The target was a hemerythrin-like domain-containing protein from Candidatus Woesearchaeota, possibly a single domain of it.

Target sequence: MKQTNEYTISQLMVDDHKHIMEHFTTFFMLVNKDKNESLRVLNNLQWELERHLLIEEKEVFLTYPVQSSNDQKMVDRLFADHHEILEKIDSLQKEIKRDEVVDCTSLKALWLRHESFERDVFYPAMDIVVSDVKKKEIYQKVNTLIEER

Starting minibinder sequence: EEKEKFKAKNEERQKIKEVVDKIEKELLKLLKELEEELEESDDDDDEDSEDEIEDIRKEIFRFLYKVYRMLKNGLADPKQVVFLFKAFIKRLMR

Co-folded model of the target and the binder:
């Protein structure tokens, strides 16, 4: 038997979200307390997010078969969330560099809302509408790209 | 009418993915070749070599994200992306 513990695309991406959340947690502990360390951790978080979001957009969002206005709205929301998350991180970097006290509440809320929408709505929808052959192709590519991190 | 709109949109997304996938494949192949060269020249890996490879990997993914976003947002066409790719390769090989 080739598979002993097969992850779905959903499981693979959710596990990577846990990795990203560890970086968020470390940043939130440092922000407003240690400028240099918070910037270092935020730079690492930005890189991890950019890599995760590129993989997700290119391999999952672009391949989702949009067949209705509701499909399009869901995918557009996902792209928009990614853009806003990265913009907020860029703004925080600038604020911290200027020695401003920053409030991360909106970024934290956005990430958690976005991550839960993907986990609870989008990934299940993809598992239903995408063929088993296509899902295997997506899974293998995503898994390879995540491992090269 | 609506079906054709979504079909055209899906096809455009696949064309963007194809361009980025080709660039990704070439860059990751280059990265693998660099990793192999460092292993051959050293009987044990040193930390400076591993840091350089990791920095190059990060630069590759940041470049891929940049060109992907440019293509997705209509800010560049494939010819412009090929030009950026060649310039990026020259910078990496210095």
């Amino acid at each position: 038997m080739k598979q002993t513990n097969e992850y779905t695309i959903s499981q693979l991406m959710v596990d990577d979200h846990k990795h990203i959340m560890e970086h968020f947690t470390t940043f939130f502990m440092l922000v407003n307390k240690d400028k240099n360390e918070s910037l270092r951790v935020l730079n690492n978080l930005q890189w991890e997010l950019e890599r995760h979001l590129l993989i997700e957009e290119k391999e999952v969002f672009l391949t989702y078969p949009v067949q209705s206005s509701n499909d399009q709205k869901m995918v557009d929301r996902l792209f928009a969330d990614h853009h806003e998350i990265l913009e907020k991180i860029d703004s925080l970097q600038k604020e911290i560099k200027r020695d401003e006290v920053v409030d991360c509440t909106s970024l934290k809320a956005l990430w958690l809302r976005h991550e839960s929408f993907e986990r609870d709505v989008f990934y299940p929808a993809m598992d239903i509408v995408v063929s088993d052959v296509k899902k295997k192709e997506i899974y293998q590519k995503v898994n390879t790209l995540i491992e090269e991190r | 009418e609506e079906k054709e709109k979504f079909k055209a949109k899906n096809e455009e997304r696949q064309k963007i993915k194809e361009v980025v996938d080709k660039i990704e494949k070439e860059l990751l192949k280059l990265l693998k070749e660099l990793e192999e060269e460092l292993e051959e020249s050293d009987d044990d890996d040193d930390e400076d070599s591993e840091d350089e490879i990791e920095d190059i990997r990060k630069e590759i993914f940041r470049f891929l994200y940049k060109v992907y976003r440019m293509l997705k947002n209509g800010l560049a066409d494939p010819k412009q992306v090929v030009f950026l790719f060649k310039a990026f390769i020259k910078r990496l090989m210095r």

All structures and binding outcomes here were computed predictions, not measurements.

Trial 1 paired Arg13→Gln in the binder's first helix with Glu54→Arg in its second, and the modelled interaction got weaker. Gln13 still lay against target Leu62, while Arg54 lost the glutamate's faint contact with target Trp47. A hydrogen bond from binder Tyr68 to target Glu57 also disappeared. Neither mutation could be blamed individually.

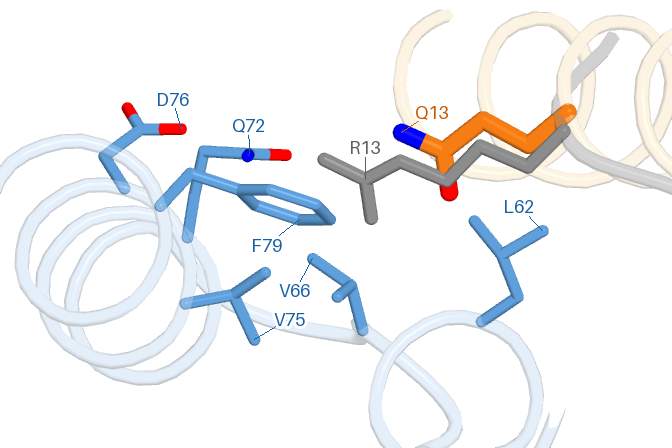
Arg13→Gln near target Leu62, Asp76 and Phe79, with the old side chain gray, the new one orange and target residues blue. Here and below, any dashes link polar atoms that lie close in one sampled model; the text follows the consensus of the predictions, so the two can differ.

In trial 2, Phe61→Trp in the second helix was predicted to improve binding. Phenylalanine had rested only on target Arg51, whereas tryptophan also reached Leu54, Ile55 and Leu145. The larger ring probably covered a hydrophobic patch that the smaller one could not span. This design became the incumbent, the best so far and the base for further mutations.

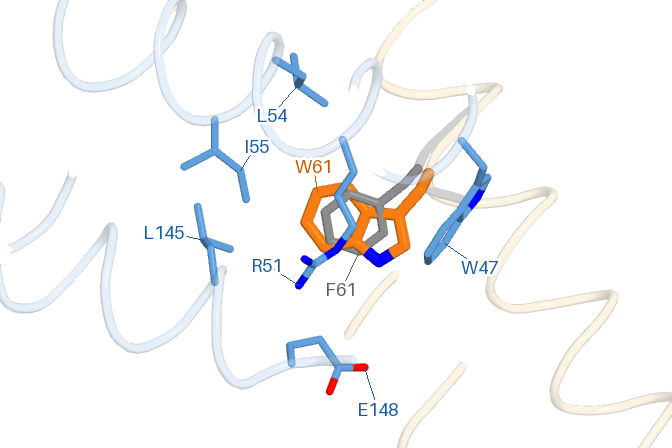
Phe61→Trp among target Arg51, Leu54, Ile55 and Leu145.

Trial 3, Trp61→Ile, made the modelled interaction much weaker. Isoleucine kept target Arg51 but fell short of Leu54, Ile55 and Leu145. Hydrophobic character alone was apparently insufficient without the reach of a broad ring.

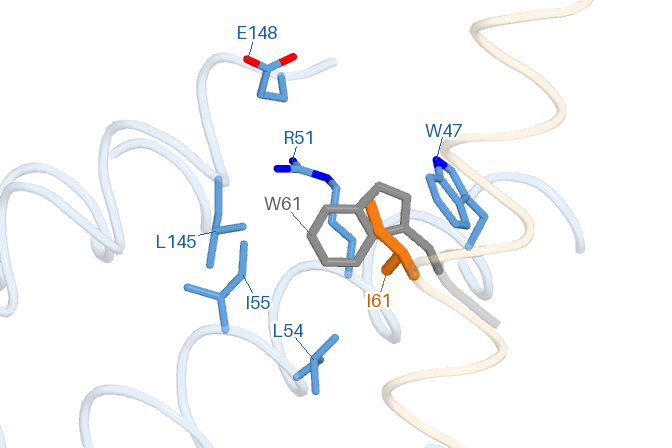
Trp61→Ile with target Arg51, Leu54, Ile55 and Leu145.

Trp61→Glu, in trial 4, was predicted to impair binding severely. Glutamate formed a salt bridge with target Arg51 but gave up the hydrophobic patch, and binder Asp21 lost its bridge to target Lys141. The new charge pair seemed a poor exchange for buried nonpolar surface.

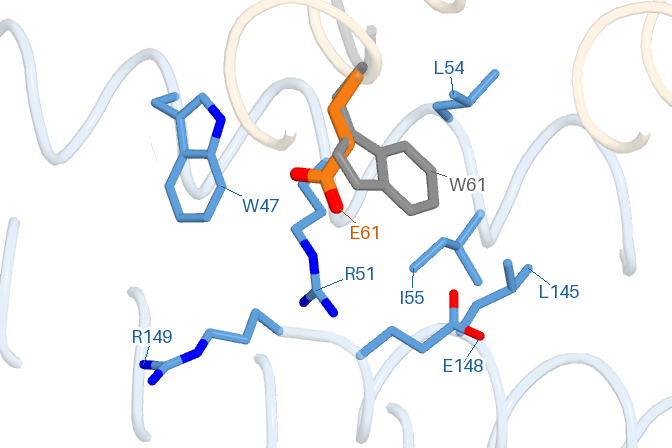
Trp61→Glu with target Arg51, Leu54, Ile55 and Leu145.

With Phe6→His and Lys17→Val in the first helix, trial 5 gave a weaker modelled interaction. Position 6 left the target's Val66–Ser68 stretch for Ser69 and Gln72, while binder Lys9 and Asn10 picked up target Asp76 and Gln72, respectively. Val17 still touched target Lys58 but could not replace the lysine's salt bridge to Glu59. That loss may have outweighed the gains, though the mutations were not separated.

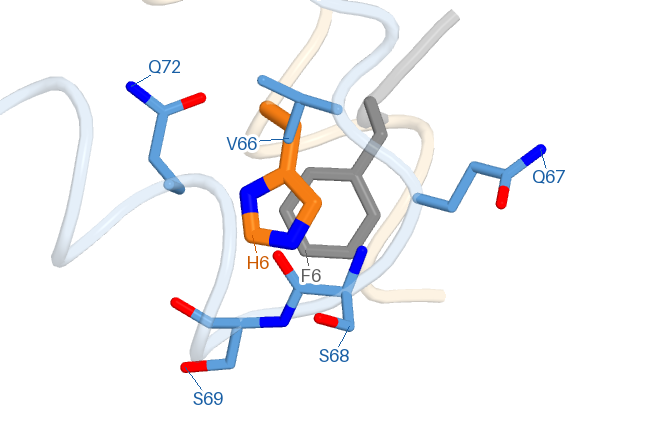
Phe6→His beside target Val66, Gln67, Ser68, Ser69 and Gln72.

Trial 6 combined Val20→Trp in the first helix with Trp61→Tyr, and predicted binding fell sharply. Trp20 added target Leu54 to the valine's contact with Lys58, but Tyr61 retained only Leu145. The reduced coverage at position 61 fitted the earlier results, although the new bulk at position 20 could also have contributed.

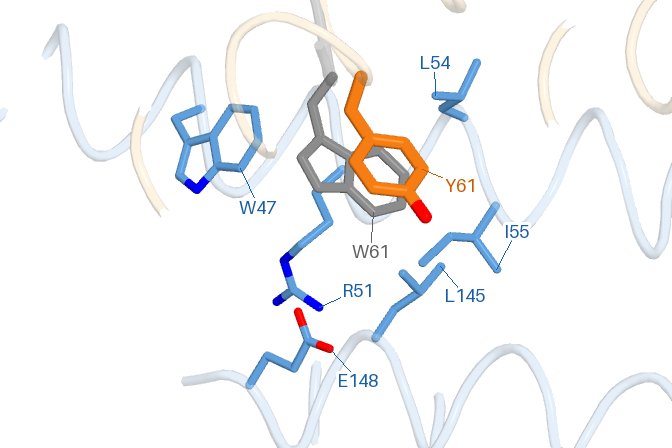
Trp61→Tyr with target Arg51, Leu54, Ile55 and Leu145.

The modelled interaction got weaker with Leu28→Pro in trial 7. Leucine had only grazed target Leu145 and Glu148, and proline made no lasting contact. Because proline lacks the backbone amide hydrogen that a helix uses, strain in the first helix was a plausible cause.

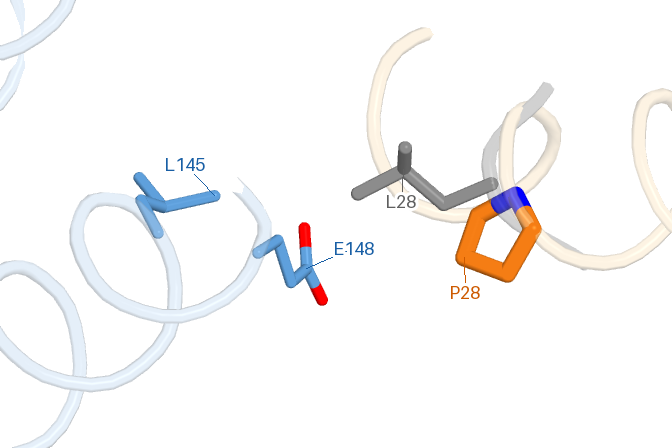
Leu28→Pro near target Leu145 and Glu148.

Trial 8 made Lys17→Ser, which was predicted to impair binding greatly. Lysine had lain along target Lys58 and Glu59 and formed a salt bridge with the latter, whereas serine offered only a hydrogen bond to the Lys58 backbone. Binder Glu24 also lost its bridge to target Lys141. The lysine's length and charge seemed valuable despite that same positively charged Lys141 nearby.

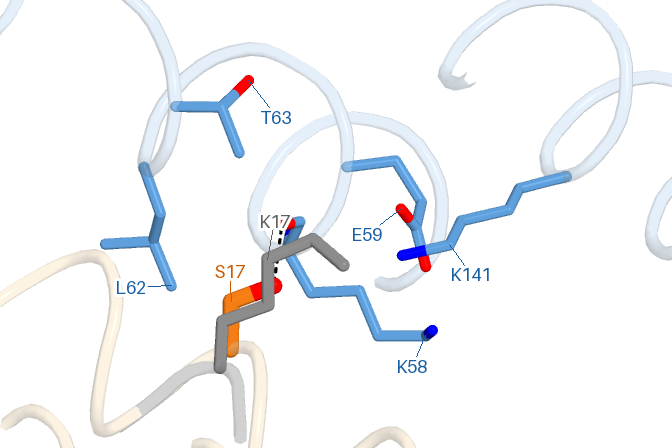
Lys17→Ser with target Lys58, Glu59 and Lys141.

Arg13→Lys and, in the second helix, Leu64→Ile left predicted binding about the same in trial 9. Lys13 kept target Leu62 but lacked the salt bridge to Asp76 that arginine made in the incumbent. Ile64 sat more firmly against target Leu54, so a loss and a gain may have cancelled. The incumbent stayed.

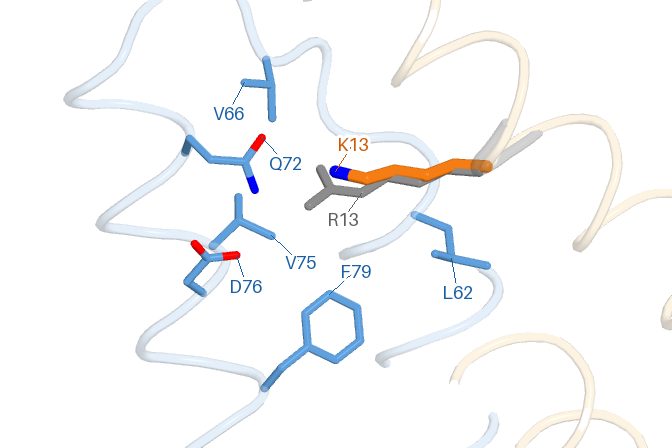
Arg13→Lys near target Leu62, Asp76 and Phe79.

Trial 10 introduced Lys9→Arg in the first helix and Arg62→His in the second, with no appreciable change in the modelled interaction. Arg9 turned a marginal contact with target Gln72 into a hydrogen bond. His62 traded a salt bridge to target Glu50 for a hydrogen bond and lost Trp47. These polar exchanges were tolerated together but were not carried forward.

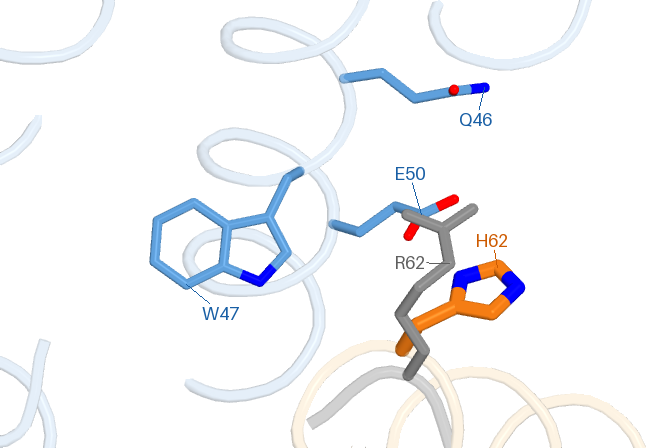
Arg62→His beside target Gln46, Trp47 and Glu50.

In trial 11, Phe6→Asp and Arg69→Thr made the modelled interaction stronger. Asp6 left target Val66–Ser68 for Gln72, despite coming near the like-charged Asp76, and Thr69, in the second helix, gave up the arginine's hydrogen bond to target His83. Meanwhile binder Lys9 gained a salt bridge to target Asp76, Asn10 a hydrogen bond to Gln72, and Arg13 a contact with Phe79.

The benefit may have come from reseating the first helix. A similar shift had not rescued trial 5, but here Lys17 and its salt bridge survived. Neither mutation could be credited alone, and both entered the incumbent alongside Trp61.

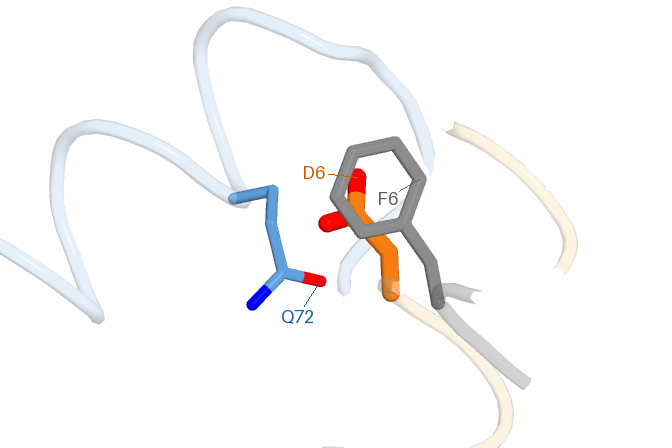
Phe6→Asp near target Gln72, with the old binder laid onto the new pose.

Trial 12, Arg57→Glu with Lys58→Pro in the binder's second helix, was predicted to impair binding substantially. Position 57 left target Glu148 and Arg149 for Trp47. Pro58 still touched Trp47 but lost the backbone hydrogen bond to it, and the distant bridge from binder Lys9 to target Asp76 broke. Charge reversal, helix distortion or both could have been responsible.

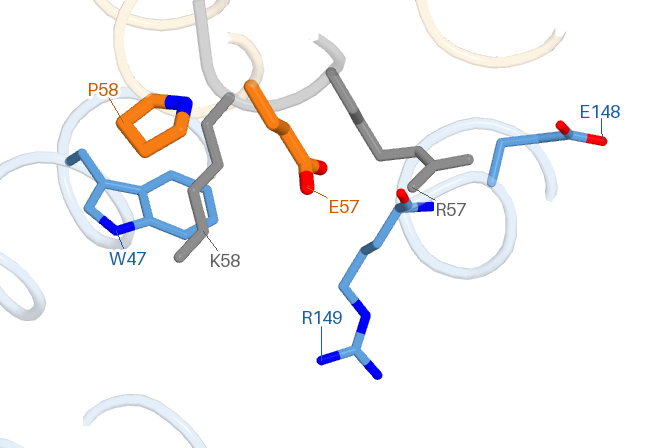
Arg57→Glu and Lys58→Pro with target Trp47, Glu148 and Arg149.

Predicted binding was essentially unchanged by Lys5→Glu in trial 13. Neither side chain at this first-helix position engaged the target consistently, which probably explained why reversing the charge mattered so little. The incumbent kept its lysine.

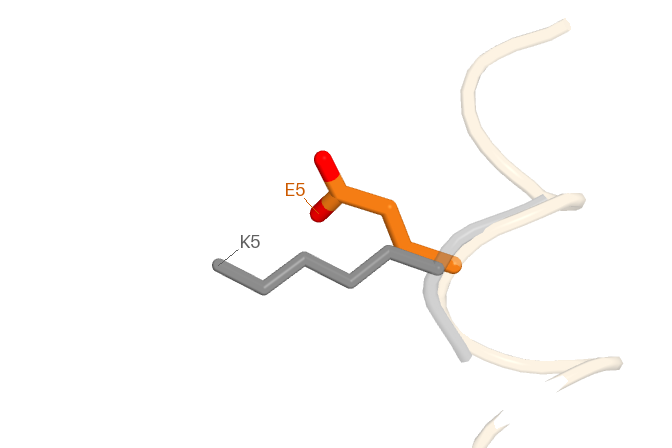
Lys5→Glu, with no target residue close enough to be drawn.

Trial 14 joined Lys17→His to Tyr68→Arg, and the modelled interaction became far weaker. The variant could not be placed reliably on the target, so its contacts were unknown. In the incumbent, Lys17 paired with target Glu59, while Tyr68, in the second helix, lay against Leu54 and hydrogen-bonded to Glu57. Disturbing an anchor on each helix at once may have been too costly.

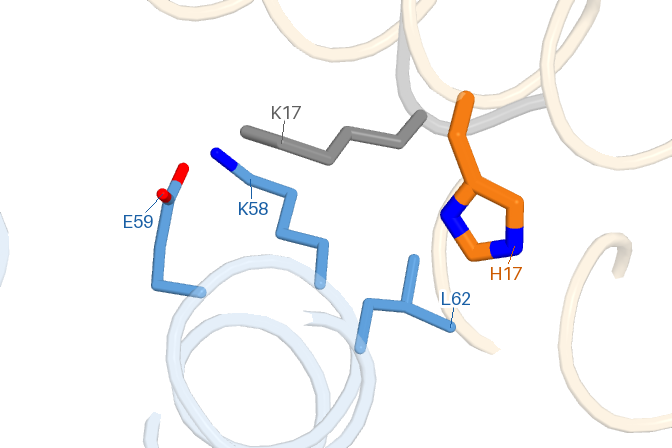
Lys17→His near target Lys58, Glu59 and Leu62, with the variant laid onto the earlier design's pose.

A large drop in predicted binding followed Asn10→Tyr and Glu24→Asp, both in the first helix, in trial 15. Tyr10 lost the hydrogen bond to target Gln72 and made only glancing contacts. The shorter Asp24 kept a salt bridge to target Lys58 and gained one to Arg149, but lost Lys141 and Leu145. Either the missing hydrogen bond or the shortened reach could have accounted for the drop.

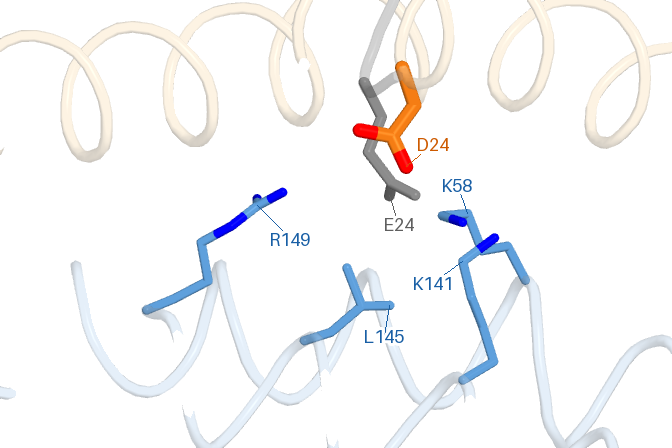
Glu24→Asp among target Lys58, Lys141, Leu145 and Arg149.

Trial 16, Arg13→Tyr, was predicted to impair binding. Tyrosine preserved the contacts with target Leu62 and Phe79 but could not form the salt bridge to Asp76, and binder Asn10 lost its hydrogen bond to target Gln72. Together with trials 1 and 9, this suggested that position 13 preferred a long, positively charged side chain.

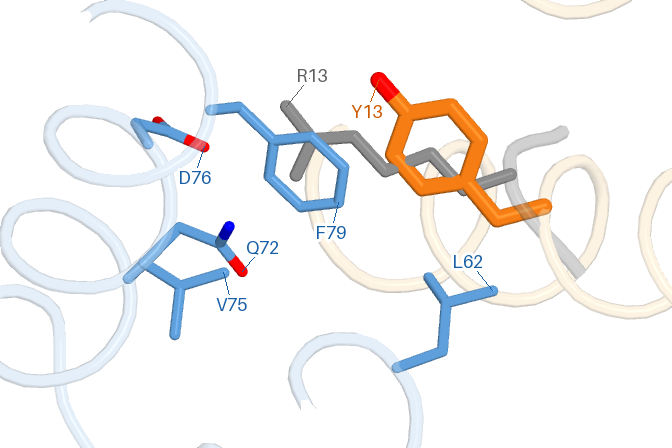
Arg13→Tyr with target Leu62, Gln72, Asp76 and Phe79.

In trial 17, Arg57→Lys and Arg62→Gln weakened the modelled interaction. Lys57 only brushed target Glu148, where arginine had rested against both Glu148 and Arg149. Gln62 kept target Trp47, but binder Lys58 lost its backbone hydrogen bond to that residue and Trp61 lost contact with it. The pair appeared to loosen this end of the second helix.

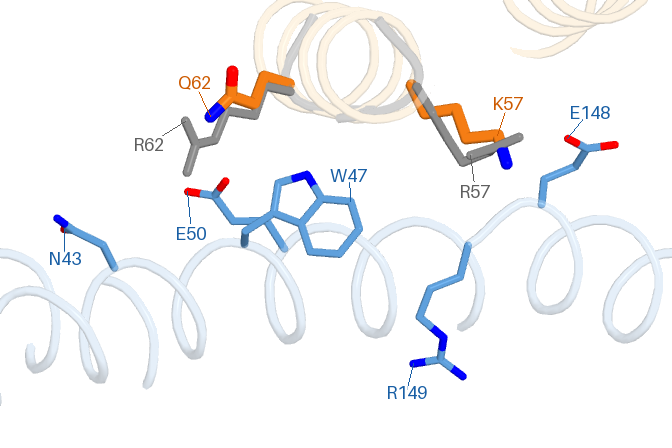
Arg57→Lys and Arg62→Gln with target Trp47, Glu50, Glu148 and Arg149.

The best design overall was the incumbent from trial 11, carrying Phe6→Asp, Phe61→Trp and Arg69→Thr. It was predicted to bind much more strongly than the starting design, and its interface was modelled with confidence.

Final sequence: EEKEKDKAKNEERQKIKEVVDKIEKELLKLLKELEEELEESDDDDDEDSEDEIEDIRKEIWRFLYKVYTMLKNGLADPKQVVFLFKAFIKRLMR

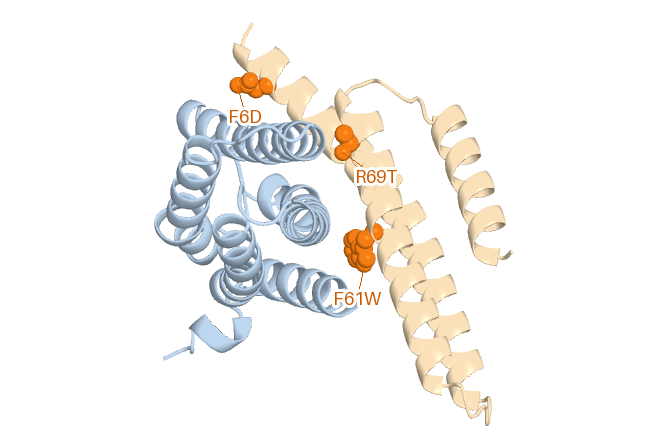
The whole final complex, with the target pale blue, the binder pale orange and side chains that differ from the start as orange spheres.

The predictions most clearly favored tryptophan at binder position 61, spanning target Trp47, Arg51, Leu54, Ile55 and Leu145. Phenylalanine, isoleucine and glutamate all did worse there. On the first helix, they favored long, positively charged side chains: Lys17 facing target Glu59, and Arg13 pairing with Asp76 while lying against Leu62 and Phe79.

Support for other positions came only from paired mutations. It pointed to keeping binder Asn10 for target Gln72, Glu24 for Lys58 and Lys141, Arg57 for Glu148 and Arg149, and Tyr68 for Leu54 and Glu57. Asp6 and Thr69 were favored together, while position 5 tolerated either charge. The predictions argued against shrinking the ring at position 61, shortening Lys17, removing the charge at position 13 or placing proline within either helix.